Scientist: How does a nanobody grip a site that mixes greasy side chains with positive charges and exposed backbone? The target is the NIF system FeS cluster assembly NifU N-terminal domain-containing protein.

Target sequence: MYSPEVLDHFQAPRNVGEIADADAIGEVGNPISGNNIKLYLKIDDERITDARFRTFGCAASIAASSKLTEIIIGQTLEDAQQIQNDTVAEALGGLPPTKMHCSAMAADGVHTAVENYRKRQGLS

Starting nanobody: EVQLVESGGGLVQPGGSLTLSCAASGSIFGMSILAWYRQAPGKKRELVAGIESDDSTQYMDSVKGRFTISRDNAKNSVYLQMNSLRAEDTAVYYCTAMRYDPDSGTTITYWGQGTLVTVSS

The two are predicted to dock like this:
């Protein structure tokens, strides 16, 4: 059963869209399922100041991406890299076991965005 | 625009069965979630069962094993098979369709008018 938080974030997703001059972009997809997240970040002084996303996938993917943006806005890049595969699912009040991959995909999205940011700055 | 019309409600004795149907005026192909909600007098509306575009299903705990949601895309219809009915299943049942548009990032929710199910001896 989807939690009230999952349904809320699916029916009224937060921070949907793109950022034209994003400081970092992380794109993660599953070629078999076709699920995809593209995460756009604005970063100032190693801190995420804005986050937006586009996603193609199920209701759990939409809810996880929406919740992820609420979690990471205001975090340092170091804190954002500590987001685990189940962090978003727990923040949503849980996900069915068959949908846990959606929480993992959201975490991978922010990890990828931070990695891409650090590569462009010559950090690895 | 999609209009949803429920049917199949009625009076049934405990332990009985009913099949609820929901006919859509437009295609249900591409809906993110098709669902049944219910609302008993004086209670908040609650999600009973849902089926997603990948055919994954969700049920509230109290109806698992007794209710089955299904769909027929060719008939633009959603069904709820209700078995082993109990007095606490008495409610108005609503058909719902939810469509997420990835381009706009918005979700549109369509509601039916509801069909009354009464479980009484």
């Amino acid at each position: 059963m989807y939690s009230p938080e999952v349904l809320d974030h699916f029916q009224a997703p937060r921070n949907v869209g793109e950022i034209a001059d994003a400081d970092a972009i992380g794109e993660v997809g599953n070629p078999i399922s076709g699920n995809n997240i593209k995460l756009y970040l604005k970063i100032d002084d190693e801190r995420i100041t804005d986050a937006r996303f586009r996603t193609f996938g199920c209701a759990a993917s939409i809810a996880a991406s929406s919740k992820l943006t609420e979690i990471i806005i205001g975090q340092t890049l170091e804190d954002a890299q500590q987001i685990q595969n189940d962090t978003v699912a727990e923040a949503l009040g849980g996900l069915p076991p068959t949908k846990m991959h959606c929480s993992a995909m959201a975490a991978d999205g922010v990890h990828t965005a931070v990695e891409n940011y650090r590569k462009r700055q010559g950090l690895s | 625009e999609v209009q949803l019309v429920e049917s199949g409600g009625g009076l049934v004795q405990p332990g009985g069965s009913l099949t609820l149907s929901c006919a859509a005026s437009g295609s249900i192909f591409g809906m993110s979630i098709l669902a049944w909600y219910r609302q008993a007098p004086g209670k908040k509306r609650e999600l009973v069962a849902g089926i997603e575009s990948d055919d994954s299903t969700q049920y509230m705990d109290s109806v698992k094993g007794r209710f089955t949601i299904s769909r027929d895309n060719a008939k633009n219809s959603v069904y709820l098979q209700m078995n082993s009915l109990r007095a606490e299943d008495t409610a108005v049942y609503y058909c719902t369709a939810m469509r997420y548009d990835p381009d706009s990032g918005t979700t549109i929710t369509y509601w039916g008018q509801g069909t009354l199910v009464t479980v009484s001896s």

Colleague: It has to match each kind of surface. Initially, binder S32, I33, M98, Y100 and T107 surround target F10, while binder E52 and D54 pair with target K99. All structures and binding effects here are computed, not measured.

Scientist: The first step makes two swaps in the binder, Y59→F in CDR2 and G105→I in CDR3. Would they change predicted binding?

Colleague: Yes, it is far weaker. Y59 grazes target M1, and G105 grazes target P13 and V16. Isoleucine may crowd a spot where glycine fits, but the variant has no reliable pose to show that.

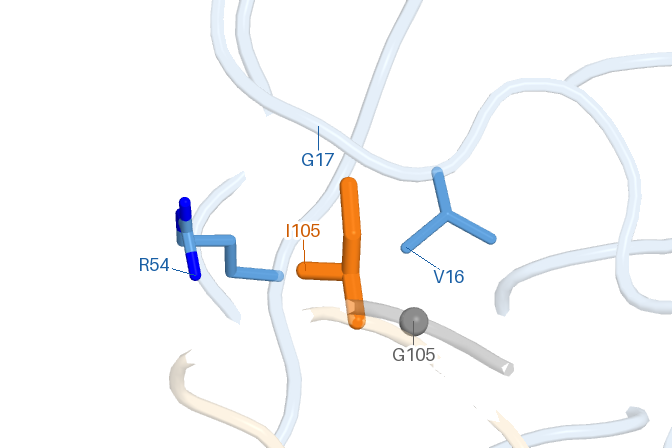
Binder G105→I beside target V16, G17 and R54, with the old residue gray, the new orange and the target blue. Only one of the repeated predictions is pictured each time, with dashes for its possible hydrogen bonds; the discussion ignores those that don't recur across predictions.

Scientist: Is P102→Q with G105→I predicted to be better, worse or the same?

Colleague: Far worse. The backbone of P102 hydrogen-bonds to target R54 beforehand; afterwards the binder cannot be placed with confidence. Either swap could disturb CDR3.

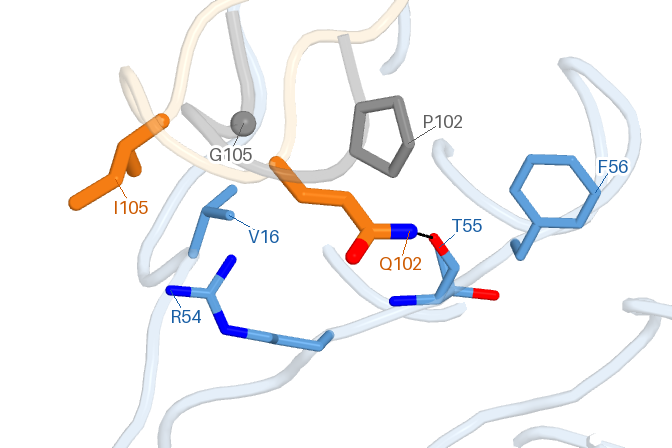
Binder P102→Q and G105→I near target V16, R54, T55 and F56.

Scientist: Is modelled binding diminished with Y59→L and T107→Y?

Colleague: Yes, greatly, and no dependable pose emerges. T107 in CDR3 lies against target F10 and Q11 and hydrogen-bonds to the F10 backbone. Tyrosine's hydroxyl probably sits too far out to substitute, though Y59→L may contribute.

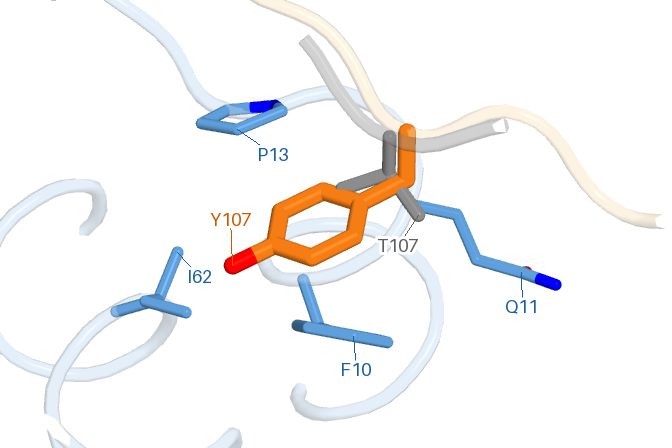
Binder T107→Y, overlaid on the earlier pose, near target F10, Q11, P13 and I62.

Scientist: Would S32→N in CDR1, with P102→A, make the binder bind any differently?

Colleague: Yes, more strongly in the prediction, making this the running best. N32 still meets target F10, and A102 keeps the backbone bond to target R54, although binder D103 loses its own. These contacts don't explain the gain.

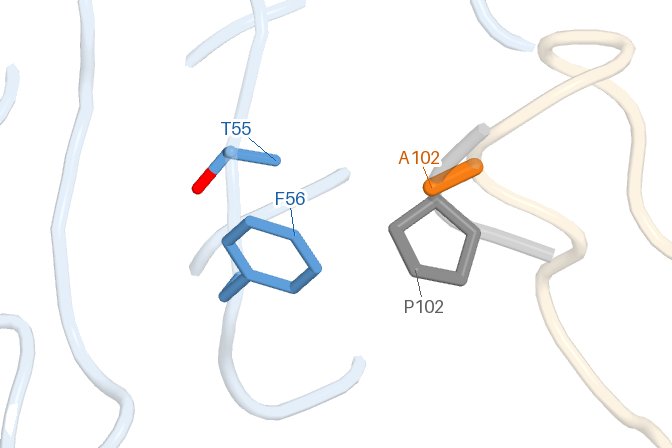
Binder P102→A beside target T55 and F56.

Scientist: How do I33→L in CDR1 and T109→E in CDR3 compare with that running best?

Colleague: Better, as computed, and both carry forward. L33 keeps target F10 but gives up target Y2 and A59. Where threonine only brushes target Q11, the longer glutamate rests against it and forms a hydrogen bond. That plausibly helps, though the step doesn't separate the swaps.

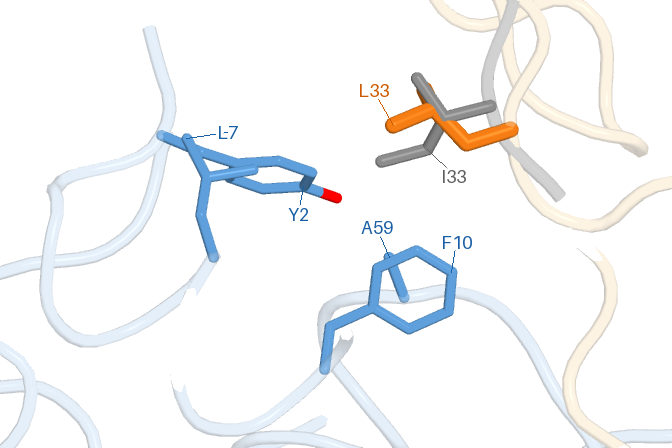
Binder I33→L among target Y2, L7, F10 and A59.

Scientist: Is predicted binding diminished by G105→A with E109→A?

Colleague: Yes, sharply. A105 now presses on target V16, A109 loses hold of target Q11, and binder M60 replaces Q58 against target M1. The lost hydrogen bond could matter, as could glycine's lost flexibility.

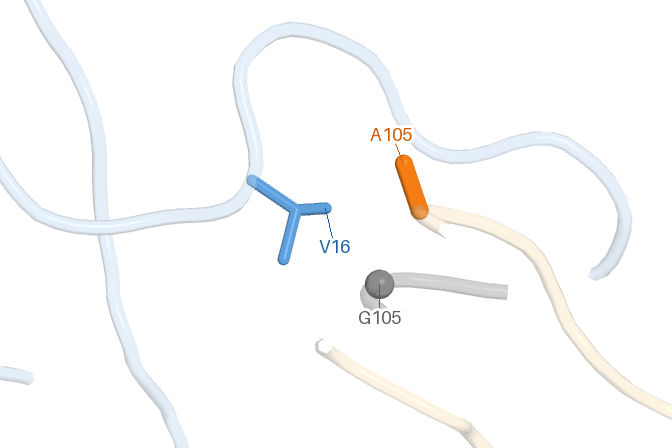
Binder G105→A beside target V16.

Scientist: Would Q58→V in CDR2, with E109→S, alter binding?

Colleague: Yes, it is expected to weaken. Q58 covers target M1 and Y2, whereas valine reaches only Y2, and S109 makes no lasting contact with target Q11. Both replacements seem too short.

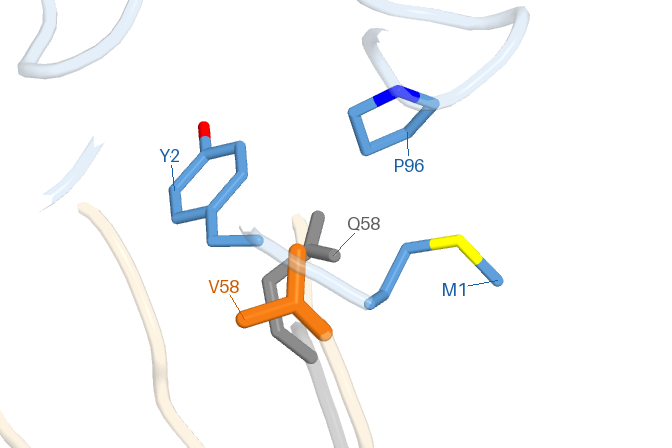
Binder Q58→V near target M1, Y2 and P96.

Scientist: Is the CDR2 pair E52→F and D54→T better, worse or the same?

Colleague: Far worse by prediction, with no trustworthy pose. Both acids form salt bridges with target K99, and E52 also hydrogen-bonds to target Y2. Neutral replacements presumably leave that lysine without a countercharge.

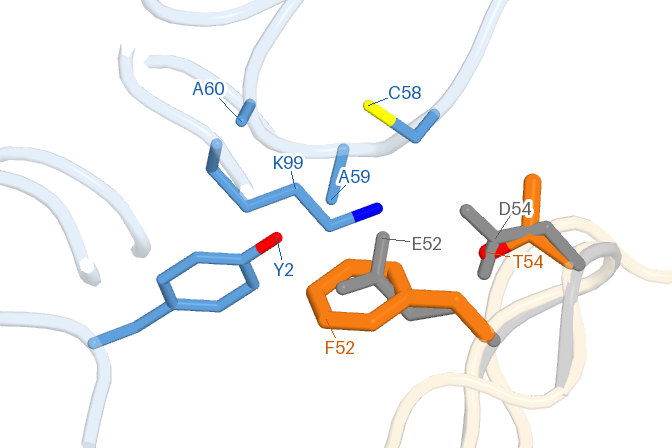
Binder E52→F and D54→T, overlaid on the earlier pose, near target Y2, C58 and K99.

Scientist: Does Y59→R with T107→V diminish computed binding?

Colleague: Yes, it does. R59 stays marginal to target M1, which binder Q58 no longer covers. Valine has threonine's shape and keeps the packing against target F10 and Q11, but lacks the hydroxyl for the backbone bond, a likely cost.

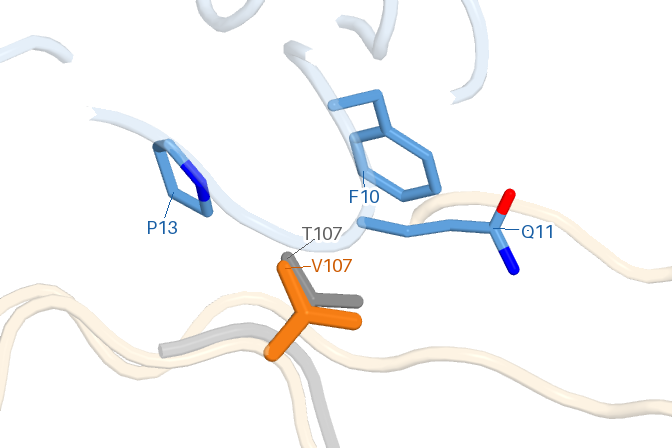
Binder T107→V beside target F10, Q11 and P13.

Scientist: Would M98→E and G105→L, both in CDR3, shift predicted binding?

Colleague: Yes, it becomes much weaker, and the pose is uncertain. M98 rests on target F10 and Q11, where burying a charge is probably costly. Leucine may also crowd the loop near target V16.

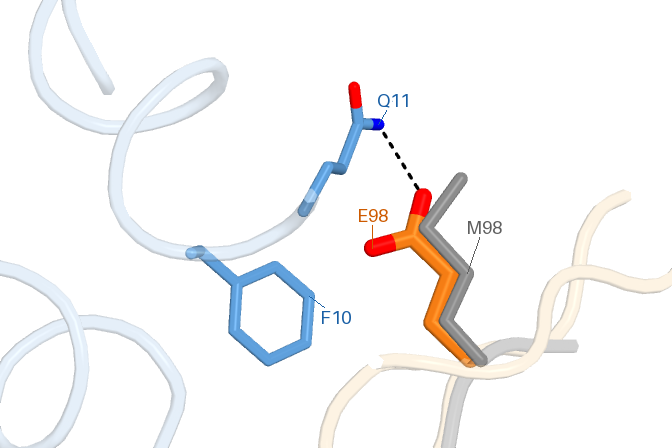
Binder M98→E beside target F10 and Q11.

Scientist: Is M98→Y with T107→L better, worse or the same?

Colleague: Far worse in the model. Y98 keeps methionine's contact with target F10 but not Q11, and L107 packs without the backbone bond. Binder E109 also loses its hydrogen bond to target Q11. New contacts with target C58 and R54 apparently cannot compensate.

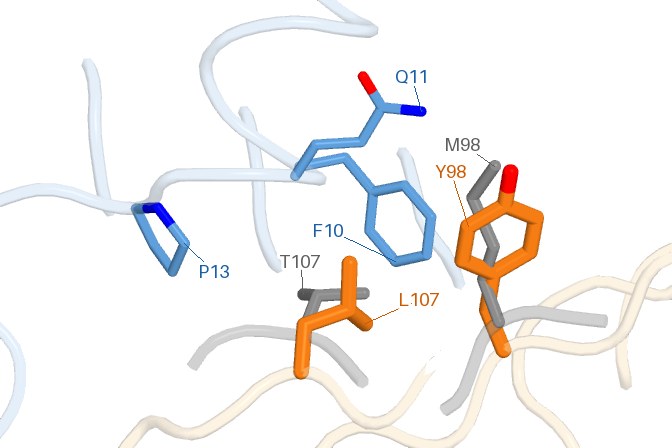
Binder T107→L and M98→Y near target F10, Q11 and P13.

Scientist: Is expected binding diminished by Y59→N with G105→V?

Colleague: Yes, severely. N59 still only skims target M1, while V105 now leans on target V16. Added contact need not help: this loop may require glycine's small size or backbone freedom.

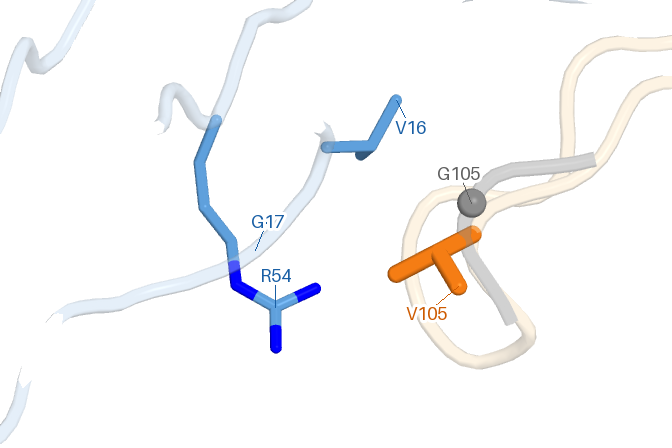
Binder G105→V beside target V16, G17 and R54.

Scientist: Would Y59→F, with D103→S in CDR3, make any difference?

Colleague: No, essentially none is predicted. These positions remain at the fringes of target M1 and R54, respectively, and neither swap is kept. Tolerance of F59 here suggests that G105→I causes the first step's loss.

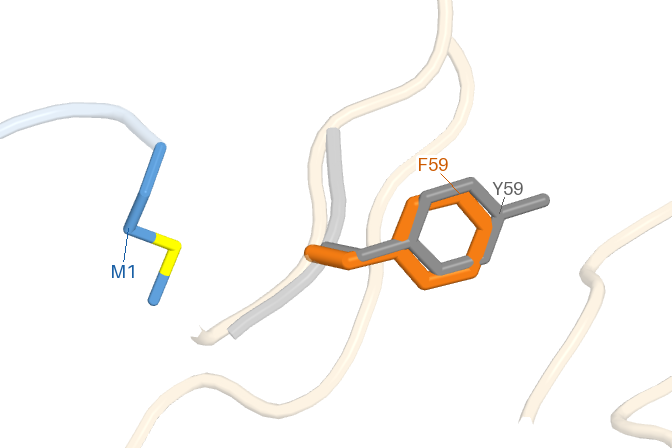
Binder Y59→F near target M1.

Scientist: Where does M98→I with A102→F stand against the running best?

Colleague: Far worse, as modelled, with no convincing pose. Branched isoleucine may fit target F10 and Q11 less well than flexible methionine. A102 touches target F56, so a large ring there could displace its backbone from target R54.

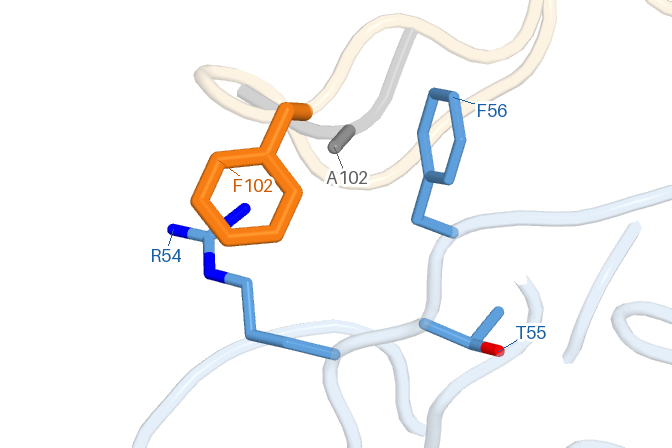
Binder A102→F near target R54, T55 and F56.

Scientist: Is predicted binding diminished with E52→D and D103→E?

Colleague: No, it is enhanced, and this becomes the running best. D52 keeps glutamate's bonds to target Y2 and K99 and adds contact with target C58, while E103 remains peripheral to target R54. Binder Q58 gains target P96, and binder Y100 gains target V16. The shorter acid may allow a closer fit, though neither swap is tested alone.

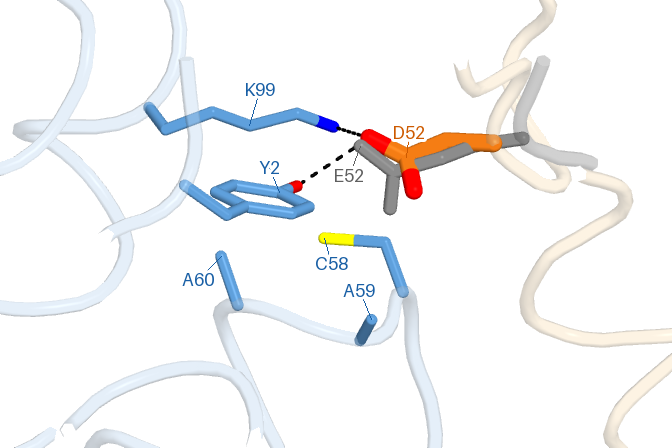
Binder E52→D among target Y2, C58, A59, A60 and K99.

Scientist: Would N32→F with M98→W change binding?

Colleague: Yes, it is computed to be far weaker. Both rings meet target F10, but F32 loses asparagine's hydrogen bond to the target G57 backbone. Despite new contacts, packing against target Y2, P13 and P96 is reduced, suggesting that the bulk unseats other parts of the binder.

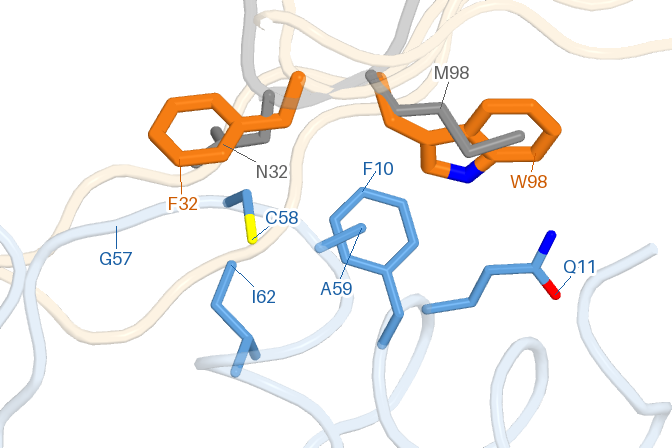
Binder N32→F and M98→W near target F10, Q11, G57 and I62.

Scientist: Is E103→Y with G105→V better, worse or the same?

Colleague: Far worse by prediction. Y103 only brushes target R54 and F56, while V105 again presses on target V16. Every variant lacking G105 fares badly, which points to that swap.

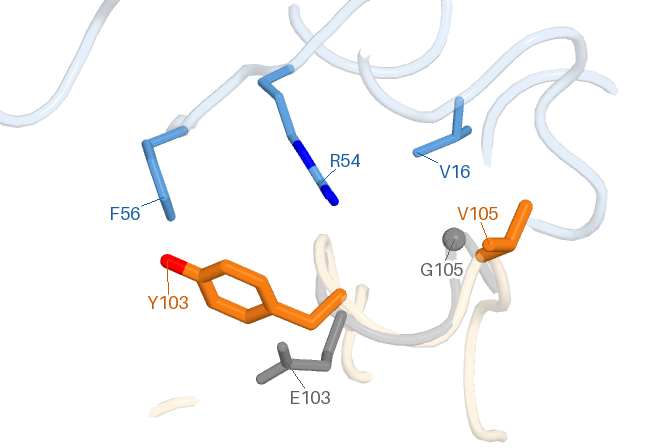
Binder G105→V and E103→Y near target V16, R54 and F56.

Scientist: Which design is best overall?

Colleague: The one carrying S32→N, I33→L, E52→D, P102→A, D103→E and T109→E. It is predicted to bind far better than the start, with a confidently modelled interface.

Final nanobody: EVQLVESGGGLVQPGGSLTLSCAASGSIFGMNLLAWYRQAPGKKRELVAGIDSDDSTQYMDSVKGRFTISRDNAKNSVYLQMNSLRAEDTAVYYCTAMRYDAESGTTIEYWGQGTLVTVSS

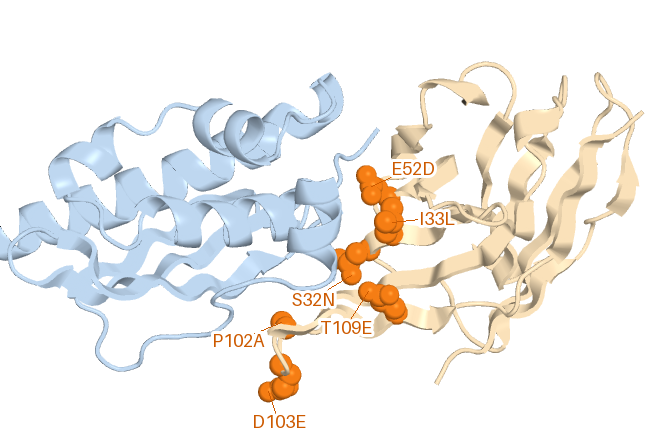
The final complex, with the target pale blue, the binder pale orange and the changed side chains as orange spheres.

Scientist: What does this target want from a binder?

Colleague: The predictions favor moderately sized side chains around target F10 and Q11: binder L33 and M98 for packing, N32 and T107 for hydrogen bonds to the target backbone, and E109 to reach Q11. They favor acids at binder 52 and 54 facing target K99, supported by the hydroxyl of binder S56. Binder L47 and Q58 cover the target's N-terminus, the ring of binder Y100 lies against target P13, V16 and I62, and a small binder A102 offers its backbone to target R54.

Because the swaps come in pairs, individual preferences remain inferences. Still, the predictions argue against neutralizing the two acids, losing the hydroxyl at 107, shortening 109, adding aromatic bulk at 32, 98 or 102, or replacing the glycine at 105.